# Recognition of a helical surface on a PKD domain-containing protein

The surface covered by the binder in this study was built mostly from helices, with a small contribution from loops, and it mixed nonpolar and aromatic side chains with polar and charged ones. It belonged to a bacterial PKD domain-containing protein, and the binder was a 63-residue minibinder. All structures and binding effects described here were predicted by computation, and none was measured in a laboratory.

Target sequence: MKFALLTLFSLAISLQLFGQKPNLEMRESKRVITLDDEKGGNTSVELRSVFTPAGTKKVGTEWVISGVKGKDWEFVKGDEKSDIIELSFKRVGNYSVSLNVTYAVKKTLKNGEIEEEEFDLSVDNDNFITVTNNLDELTQLHADSNFIKLVKRSGDYTVKEKYANDPTPYIFLAKGLYGVYRKDLKDPMIKDPFEEAITACATAIERDENGVFKMPIHKMWLNGFQLELLNNGVRYVLDEEDGYPVVYSNESKDKTAETLAEILDACESYSTITRNPMGIQLISAAVRYNNRDAKTANLIWKTEIPALLNLTDKEFESWTQADKDALRVGLILSAQALIKRDNSTVNVRPMLKKAEKWFEYDQEWIAFYEKKYNSFSEQ

Starting binder: MSRREKLEEKLEEIKEFIKELKADPEDRKELRLLIKLFFNDIFIDDDFDLDDEDVEFFVEKLR

The predicted pose of the binder on its target:
């Protein structure tokens, strides 16, 4: 009796010291699901809303899961408003889970009456539940740098019905082909490994409805592959004196036109290996404007500039670094082209203002503002 | 620069890579796999192939 009383008193003191504000936790039974486990029971996850202290009045619960209910996952237990749910996943992906709880706190009014005021708490877990097929063979071949065999084995997986909704075999095909290219490996069945890697990666991007490329290991590879194409195919140059990006030019008009055409081809290839092509499109527009194609350039700006003004910080932060770099360069190049077109800074100011917080510490961005943009804006 | 010195320069990048993946530092098999993947995905150098001793060097530094 006395020990139980002391324990209750110690708990009450702890709650008083730390429990002045409610706490919300999301608890999961697991975070990784393998779909091609023939045992079957491994496709579901239990999720719990844990709201403390237990005495606080909980008014409601809401779960939001990424993907498409009924297609990618379904409830096995509970619904969107239940404190405990169980989800069965049907498709490969990297799913985000959000939990929102509304609670009420009693408030004493000036006249001594008690009123309830409602508040919200949320837990947002991006990239939280990972759903995969078992591709251990491909993972091991990649880790062993066995790129030729990786290409062949990945190809075998791409044609099986079991993997029809899984972009991952195509990701490993692209990784293998890029490895063959980088190591200059020879195989008579692999004619043009770099171009074949682009095609495989583009197929993976097209099929990636549920964020497989958001997994850190695949995102990091994608960023590296995108940077290869951006830096070596989508060439821009820096102003010799001031160090901000400018569109390539050469004293020879023929060399300039030839090089700009190659850059546009690379822009087209890059656009197939990303879901965020805004930056590469802005680069393409600036290049086209400088290659006597103002009509196409203006169509691109008409589409992409409004889309930029609607881009959220959260969306931008989710991009690969290559896509972010492409946007920075594309804005700088397009701003120069648009200022030249309009003989005015008026039409570029909104897009540059939108993006400045993202690039304010980048040396190329700073150089553009200090050495180029500010001189225009004084006019 | 020696081969070992090149590997040691990458140690901080590998630590960040492993941390981002939330890998279990006590799972040696997982660490070996991730170290090999790091060098294949991030740092491809034509003169540079990891051997088993290089991999174990990083495993011990990451524990």
């Amino acid at each position: 009796m006395k020990f139980a009383l002391l324990t209750l008193f110690s708990l009450a003191i702890s709650l008083q010291l730390f429990g002045q504000k409610p706490n919300l936790e999301m608890r999961e039974s697991k975070r990784v699901i393998t779909l091609d486990d023939e045992k079957g029971g491994n496709t579901s996850v239990e999720l719990r809303s844990v709201f403390t202290p237990a005495g606080t009045k909980k008014v409601g619960t809401e779960w939001v899961i990424s993907g498409v209910k009924g297609k990618d996952w379904e409830f096995v237990k509970g619904d969107e408003k239940s404190d405990i749910i169980e989800l069965s996943f049907k498709r490969v992906g990297n799913y985000s889970v959000s939990l929102n709880v509304t609670y009420a706190v009693k408030k004493t009014l000036k006249n001594g009456e008690i009123e309830e005021e409602e508040f919200d708490l949320s837990v947002d877990n991006d990239n939280f539940i990972t759903v995969t097929n078992n591709l251990d063979e491909l993972t091991q071949l990649h880790a062993d740098s066995n790129f030729i065999k990786l290409v062949k084995r990945s190809g075998d997986y791409t044609v099986k019905e079991k993997y029809a909704n899984d972009p991952t075999p195509y990701i490993f095909l692209a990784k293998g082909l890029y490895g063959v290219y980088r190591k200059d490996l020879k195989d008579p069945m692999i004619k043009d490994p770099f171009e074949e890697a682009i095609t495989a990666c583009a197929t993976a991007i097209e099929r990636d409805e549920n964020g497989v490329f958001k997994m850190p290991i695949h995102k990091m590879w994608l960023n590296g592959f995108q940077l290869e194409l951006l830096n070596n195919g989508v060439r821009y140059v820096l102003d010799e004196e001031d160090g901000y990006p400018v569109v390539y030019s050469n004293e020879s008009k023929d060399k300039t036109a030839e090089t700009l055409a190659e850059i546009l081809d690379a822009c087209e290839s890059y656009s197939t290996i990303t879901r965020n092509p805004m930056g590469i499109q802005l680069i393409s527009a600036a290049v086209r404007y400088n290659n006597r194609d103002a009509k196409t350039a203006n169509l691109i700006w008409k589409t992409e500039i409004p889309a930029l003004l609607n881009l959220t910080d959260k969306e931008f932060e989710s991009w690969t670094q290559a896509d972010k770099d492409a946007l920075r360069v594309g804005l700088i190049l397009s701003a120069q082209a648009l200022i030249k077109r309009d003989n005015s800074t008026v039409n570029v100011r909104p897009m540059l203002k939108k993006a400045e917080k993202w690039f304010e510490y980048d040396q190329e961005w700073i150089a553009f503002y200090e050495k180029k943009y500010n001189s225009f804006s004084e006019q | 620069m020696s081969r070992r010195e090149k590997l040691e320069e990458k140690l901080e990048e590998i630590k960040e890579f492993i941390k981002e993946l939330k890998a279990d530092p006590e799972d040696r098999k997982e660490l070996r796999l991730l170290i090999k993947l790091f060098f294949n995905d991030i740092f491809i150098d034509d003169d540079f192939d990891l051997d088993d001793e290089d991999v174990e060097f990083f495993v011990e530094k990451l524990r």

## The end of the binder's first helix

Round 1 made the substitution K22E, reversing a charge in the loop after the binder's first helix. The starting design could not be placed reliably on the target, so neither K22 nor any other residue had assignable contacts. Given K22E, the binder was predicted to bind about as before. Its placement stayed uncertain, and lysine was kept.

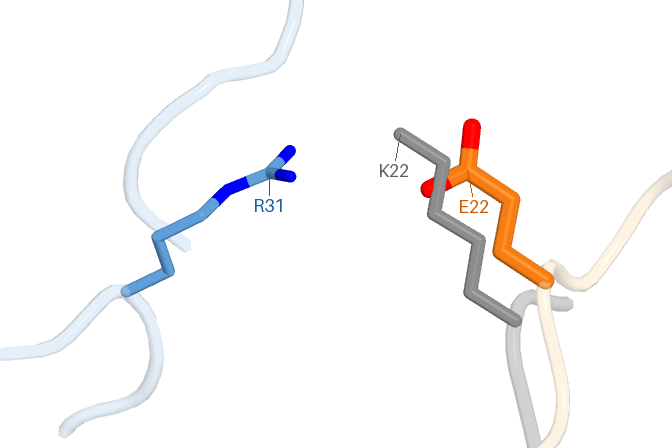
Binder substitution K22E near target R31, with the old side chain gray, the new one orange and the target residue blue. Throughout, dashed lines are the polar contacts of just the one model drawn; the text counts only contacts that most of the models share.

Round 2 put a bulky aromatic ring at the same position with K22W. Against the best design so far, still the starting sequence, the variant was predicted to bind more weakly and was dropped. No dependable contacts explained this, although the tolerance of glutamate suggested that the loop preferred a flexible, polar side chain.

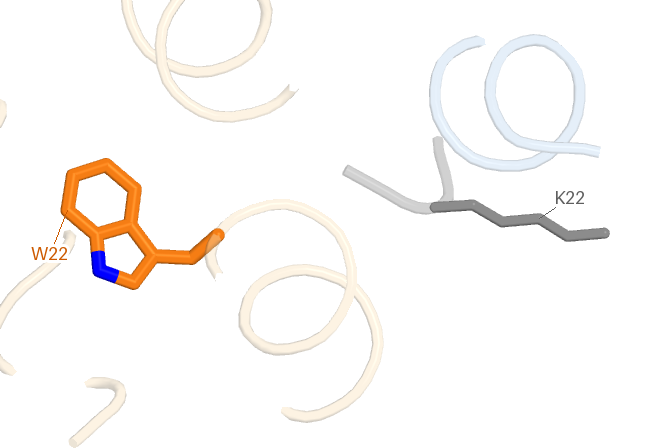
Binder substitution K22W, with the old binder laid onto the new pose.

Round 3 tried L21Y, exchanging a leucine at the end of the first helix for a larger, hydroxyl-bearing ring. With L21Y, the modelled binder held the target about as firmly. It still had no well-defined position, and leucine stayed.

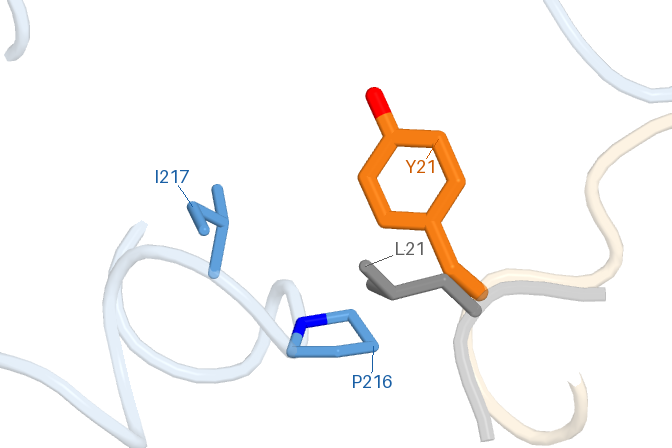
Binder substitution L21Y with target P216 and I217.

## Nonpolar positions along the binder's helices

Round 4 shortened a leucine in the second helix, its partners unknown, with L37A. Carrying it, the binder was expected to bind like the best design so far. The full leucine side chain seemed dispensable at this stage, but alanine was not adopted.

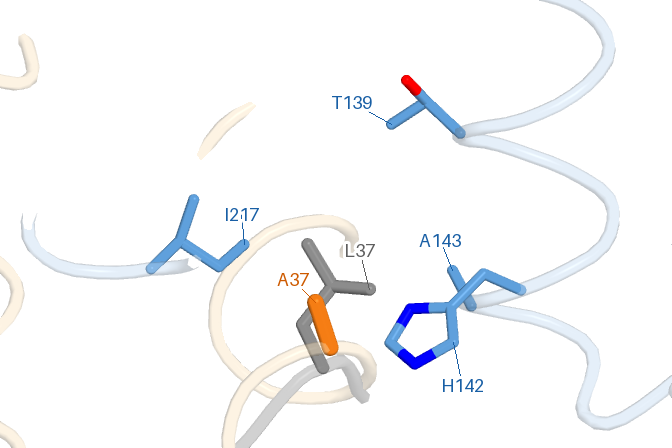
Binder substitution L37A with target T139, H142, A143 and I217.

Round 5 placed a negative charge there with L37D. Once it was in the sequence, predicted affinity was lower, and it was discarded. The model gave no trustworthy contacts. Since alanine had been tolerated, the likelier cause was aspartate's charge or its poor fit to a helix, rather than lost bulk.

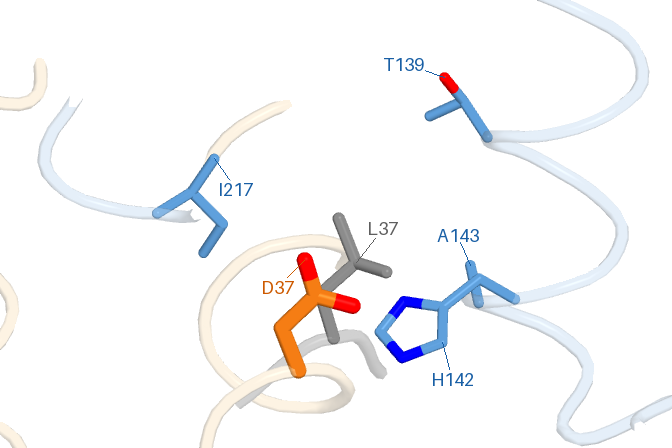
Binder substitution L37D with target T139, H142, A143 and I217.

Round 6 tested L11I in the first helix, moving the side chain's branch point closer to the backbone. Given L11I, the binder was predicted to bind much as it had. Its orientation remained unresolved, and leucine was retained.

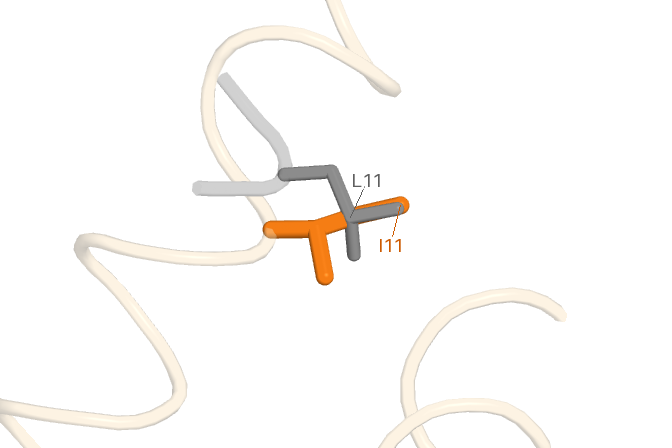
Binder substitution L11I, with no target residue near enough to draw.

Round 7 replaced a second-helix leucine with an unbranched, more flexible chain through L33M. The variant and the best design so far were computed to bind about equally. No clear interface emerged, and methionine was set aside.

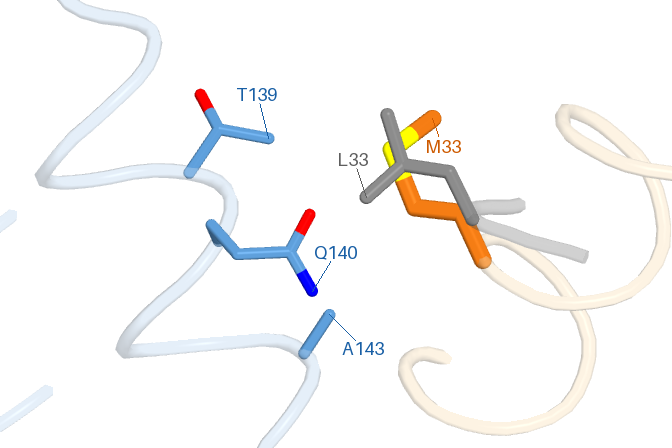
Binder substitution L33M with target T139, Q140 and A143.

Round 8 tried a stiffer alternative at that position, L33I. With it, the binder's predicted hold on the target was about as firm, and leucine again stayed. Exchanging one nonpolar shape for another here appeared to matter little while the placement was unsettled.

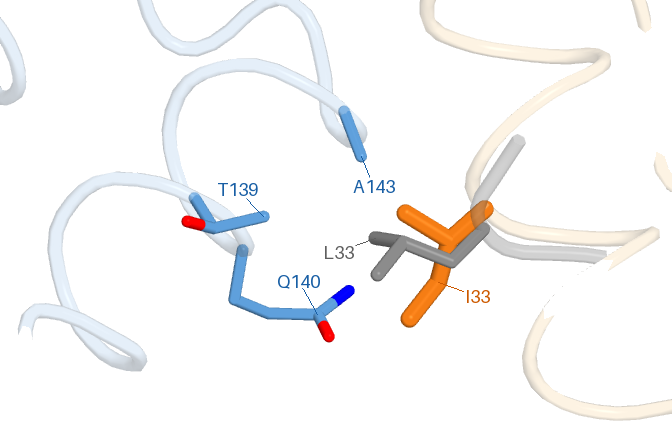
Binder substitution L33I with target T139, Q140 and A143.

## The end of the second helix and the following loop

Round 9 introduced N40E, turning a neutral amide of undetermined contacts into a longer, acidic side chain. Carrying N40E, the binder was predicted to bind worse than the best design so far, so asparagine was kept. Added charge or the loss of a hydrogen-bond donor may have been responsible, but the structure was too uncertain to say.

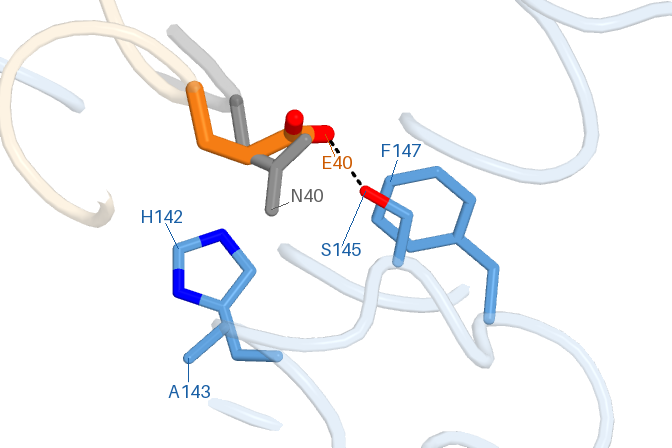
Binder substitution N40E with target H142, A143, S145 and F147.

Round 10 trimmed a nonpolar loop residue, also without known partners, through I44A. With alanine in the sequence, computed affinity was essentially unchanged. The binding arrangement remained unclear, and the substitution was not carried forward.

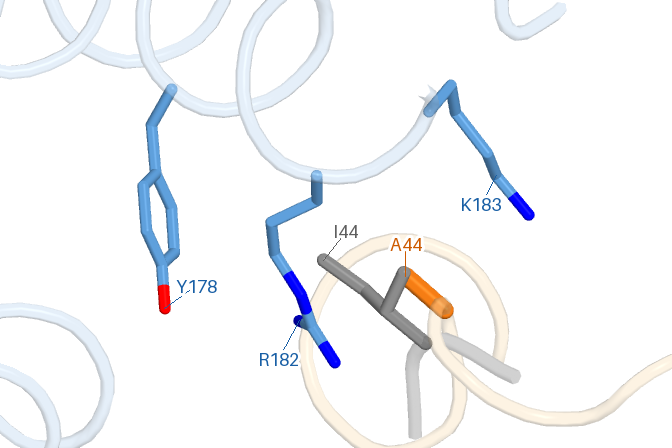
Binder substitution I44A with target Y178, R182 and K183.

Round 11 made D41S at the end of the second helix, replacing an aspartate whose contacts could not be assigned with a small, neutral residue. Given D41S, the binder was predicted to bind far better, and this became the best design so far. It now took a well-defined position, with S41 resting against target M220 and W221. A carboxylate is costly to strip of water beside such nonpolar side chains, so removing it probably allowed the helix to settle onto the surface.

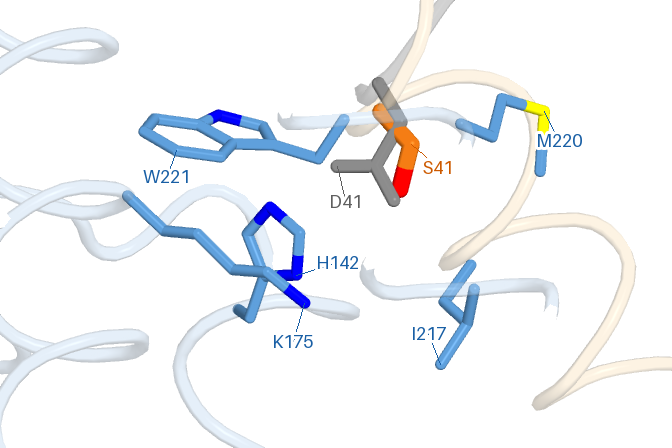
Binder substitution D41S with target H142, K175, I217, M220 and W221.

Round 12 added F43Y to the D41S design. In the binder's loop, F43 had lain against target F147, Y178, R182 and K183. Compared with the best design so far, the variant was predicted to bind more tightly, and D41S/F43Y was carried forward.

The tyrosine occupied a different patch, touching target G224, L227 and E228 and forming a hydrogen bond with N232. Binder D47 gained a salt bridge to target K183. Meanwhile, binder N40 lost its hydrogen bond to the backbone of target A143, and binder D46 lost both a salt bridge to target R182 and a backbone hydrogen bond to target K183. The hydroxyl plausibly favored a site that offered a polar partner, though the gain may have reflected the whole rearrangement.

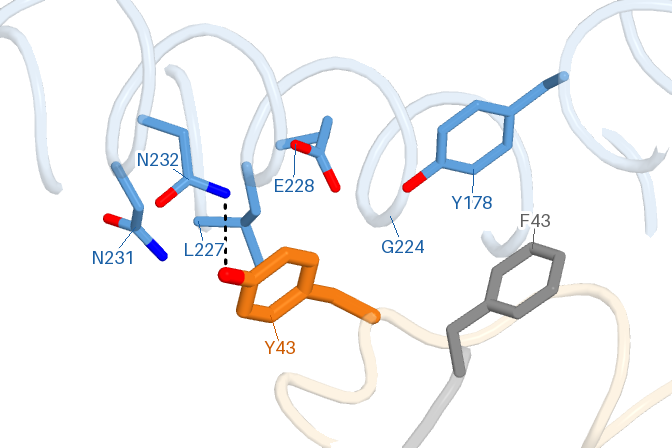
Binder substitution F43Y with target Y178, G224, L227, E228, N231 and N232, the old binder laid onto the new pose.

## The patch around target P216 and M220

Round 13 tried E20L in the binder's first helix, where glutamate had touched target P216. With E20L, the modelled binder held the target about as firmly as D41S/F43Y did. Leucine kept the proline contact, and a salt bridge appeared between binder K36 and target D144 without evident benefit. Either side chain could apparently supply enough carbon surface to meet the proline, and glutamate stayed.

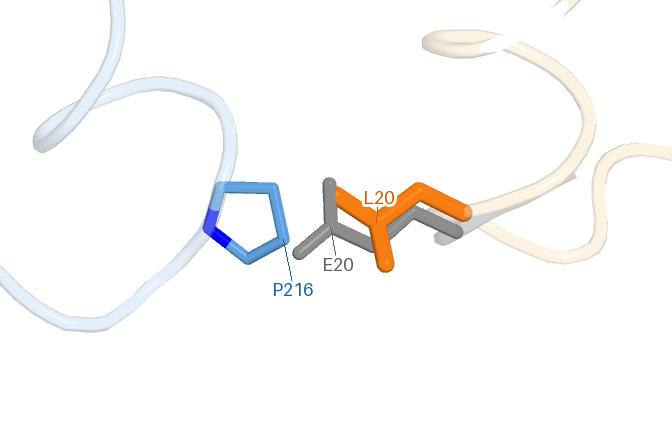
Binder substitution E20L with target P216.

Round 14 added a hydroxyl through F38Y in the second helix, where phenylalanine had leaned on target M220. Carrying F38Y, the binder was expected to bind like the best design so far, and the substitution was not kept. Tyrosine still met M220, and binder N40 gained a contact with target F147. The ring common to both residues probably did the useful work.

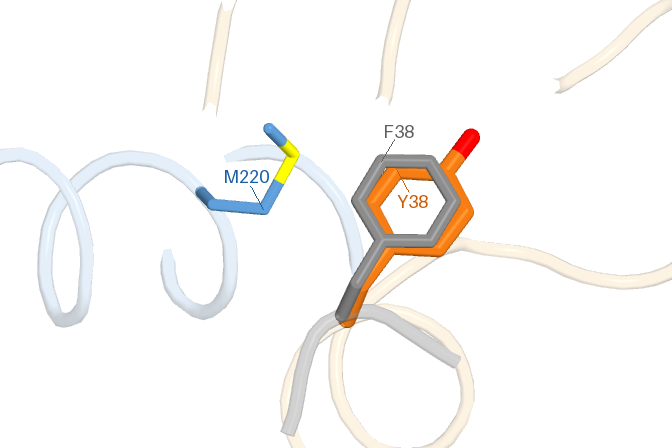
Binder substitution F38Y with target M220.

## The interface as a whole

The best design overall was D41S/F43Y, which had a confidently modelled interface and was predicted to bind far better than the start.

Final binder: MSRREKLEEKLEEIKEFIKELKADPEDRKELRLLIKLFFNSIYIDDDFDLDDEDVEFFVEKLR

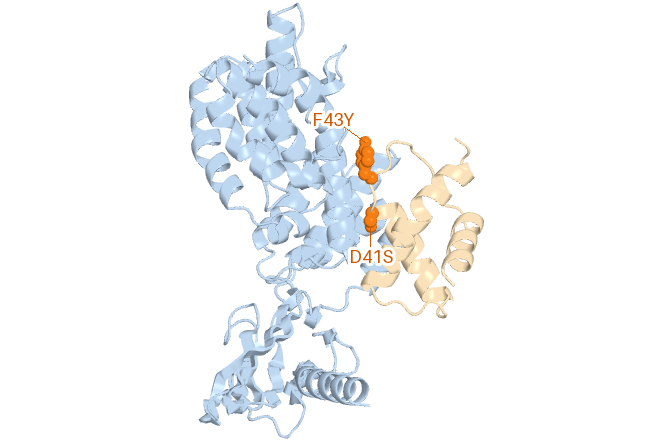
The final complex, with the target pale blue, the binder pale orange and the substituted side chains S41 and Y43 as orange spheres.

Above all, the predictions favored small, uncharged serine over aspartate at binder position 41, facing target M220 and W221. Next came tyrosine at position 43, offering a ring for packing and a hydroxyl for target N232.

The remaining preferences rested largely on modelled contacts. Nonpolar binder residues F17, L21, L37, F38 and I42 together covered target P216, I217 and M220. Binder N40 supplied a neutral amide for hydrogen bonds to target S145 and the backbone of H142. The binder's loop met target R182 and K183 through backbone hydrogen bonds from I44, D46 and F48, while its acidic D47 and D49 paired with K183.

The predictions argued against aspartate at binder positions 37 and 41, glutamate at 40 and tryptophan at 22, although the evidence at 22, 37 and 40 came from designs of uncertain placement. Overall, they favored keeping acidic side chains off the contact face of the second helix and retaining them in the loop, where the target offered a positive partner.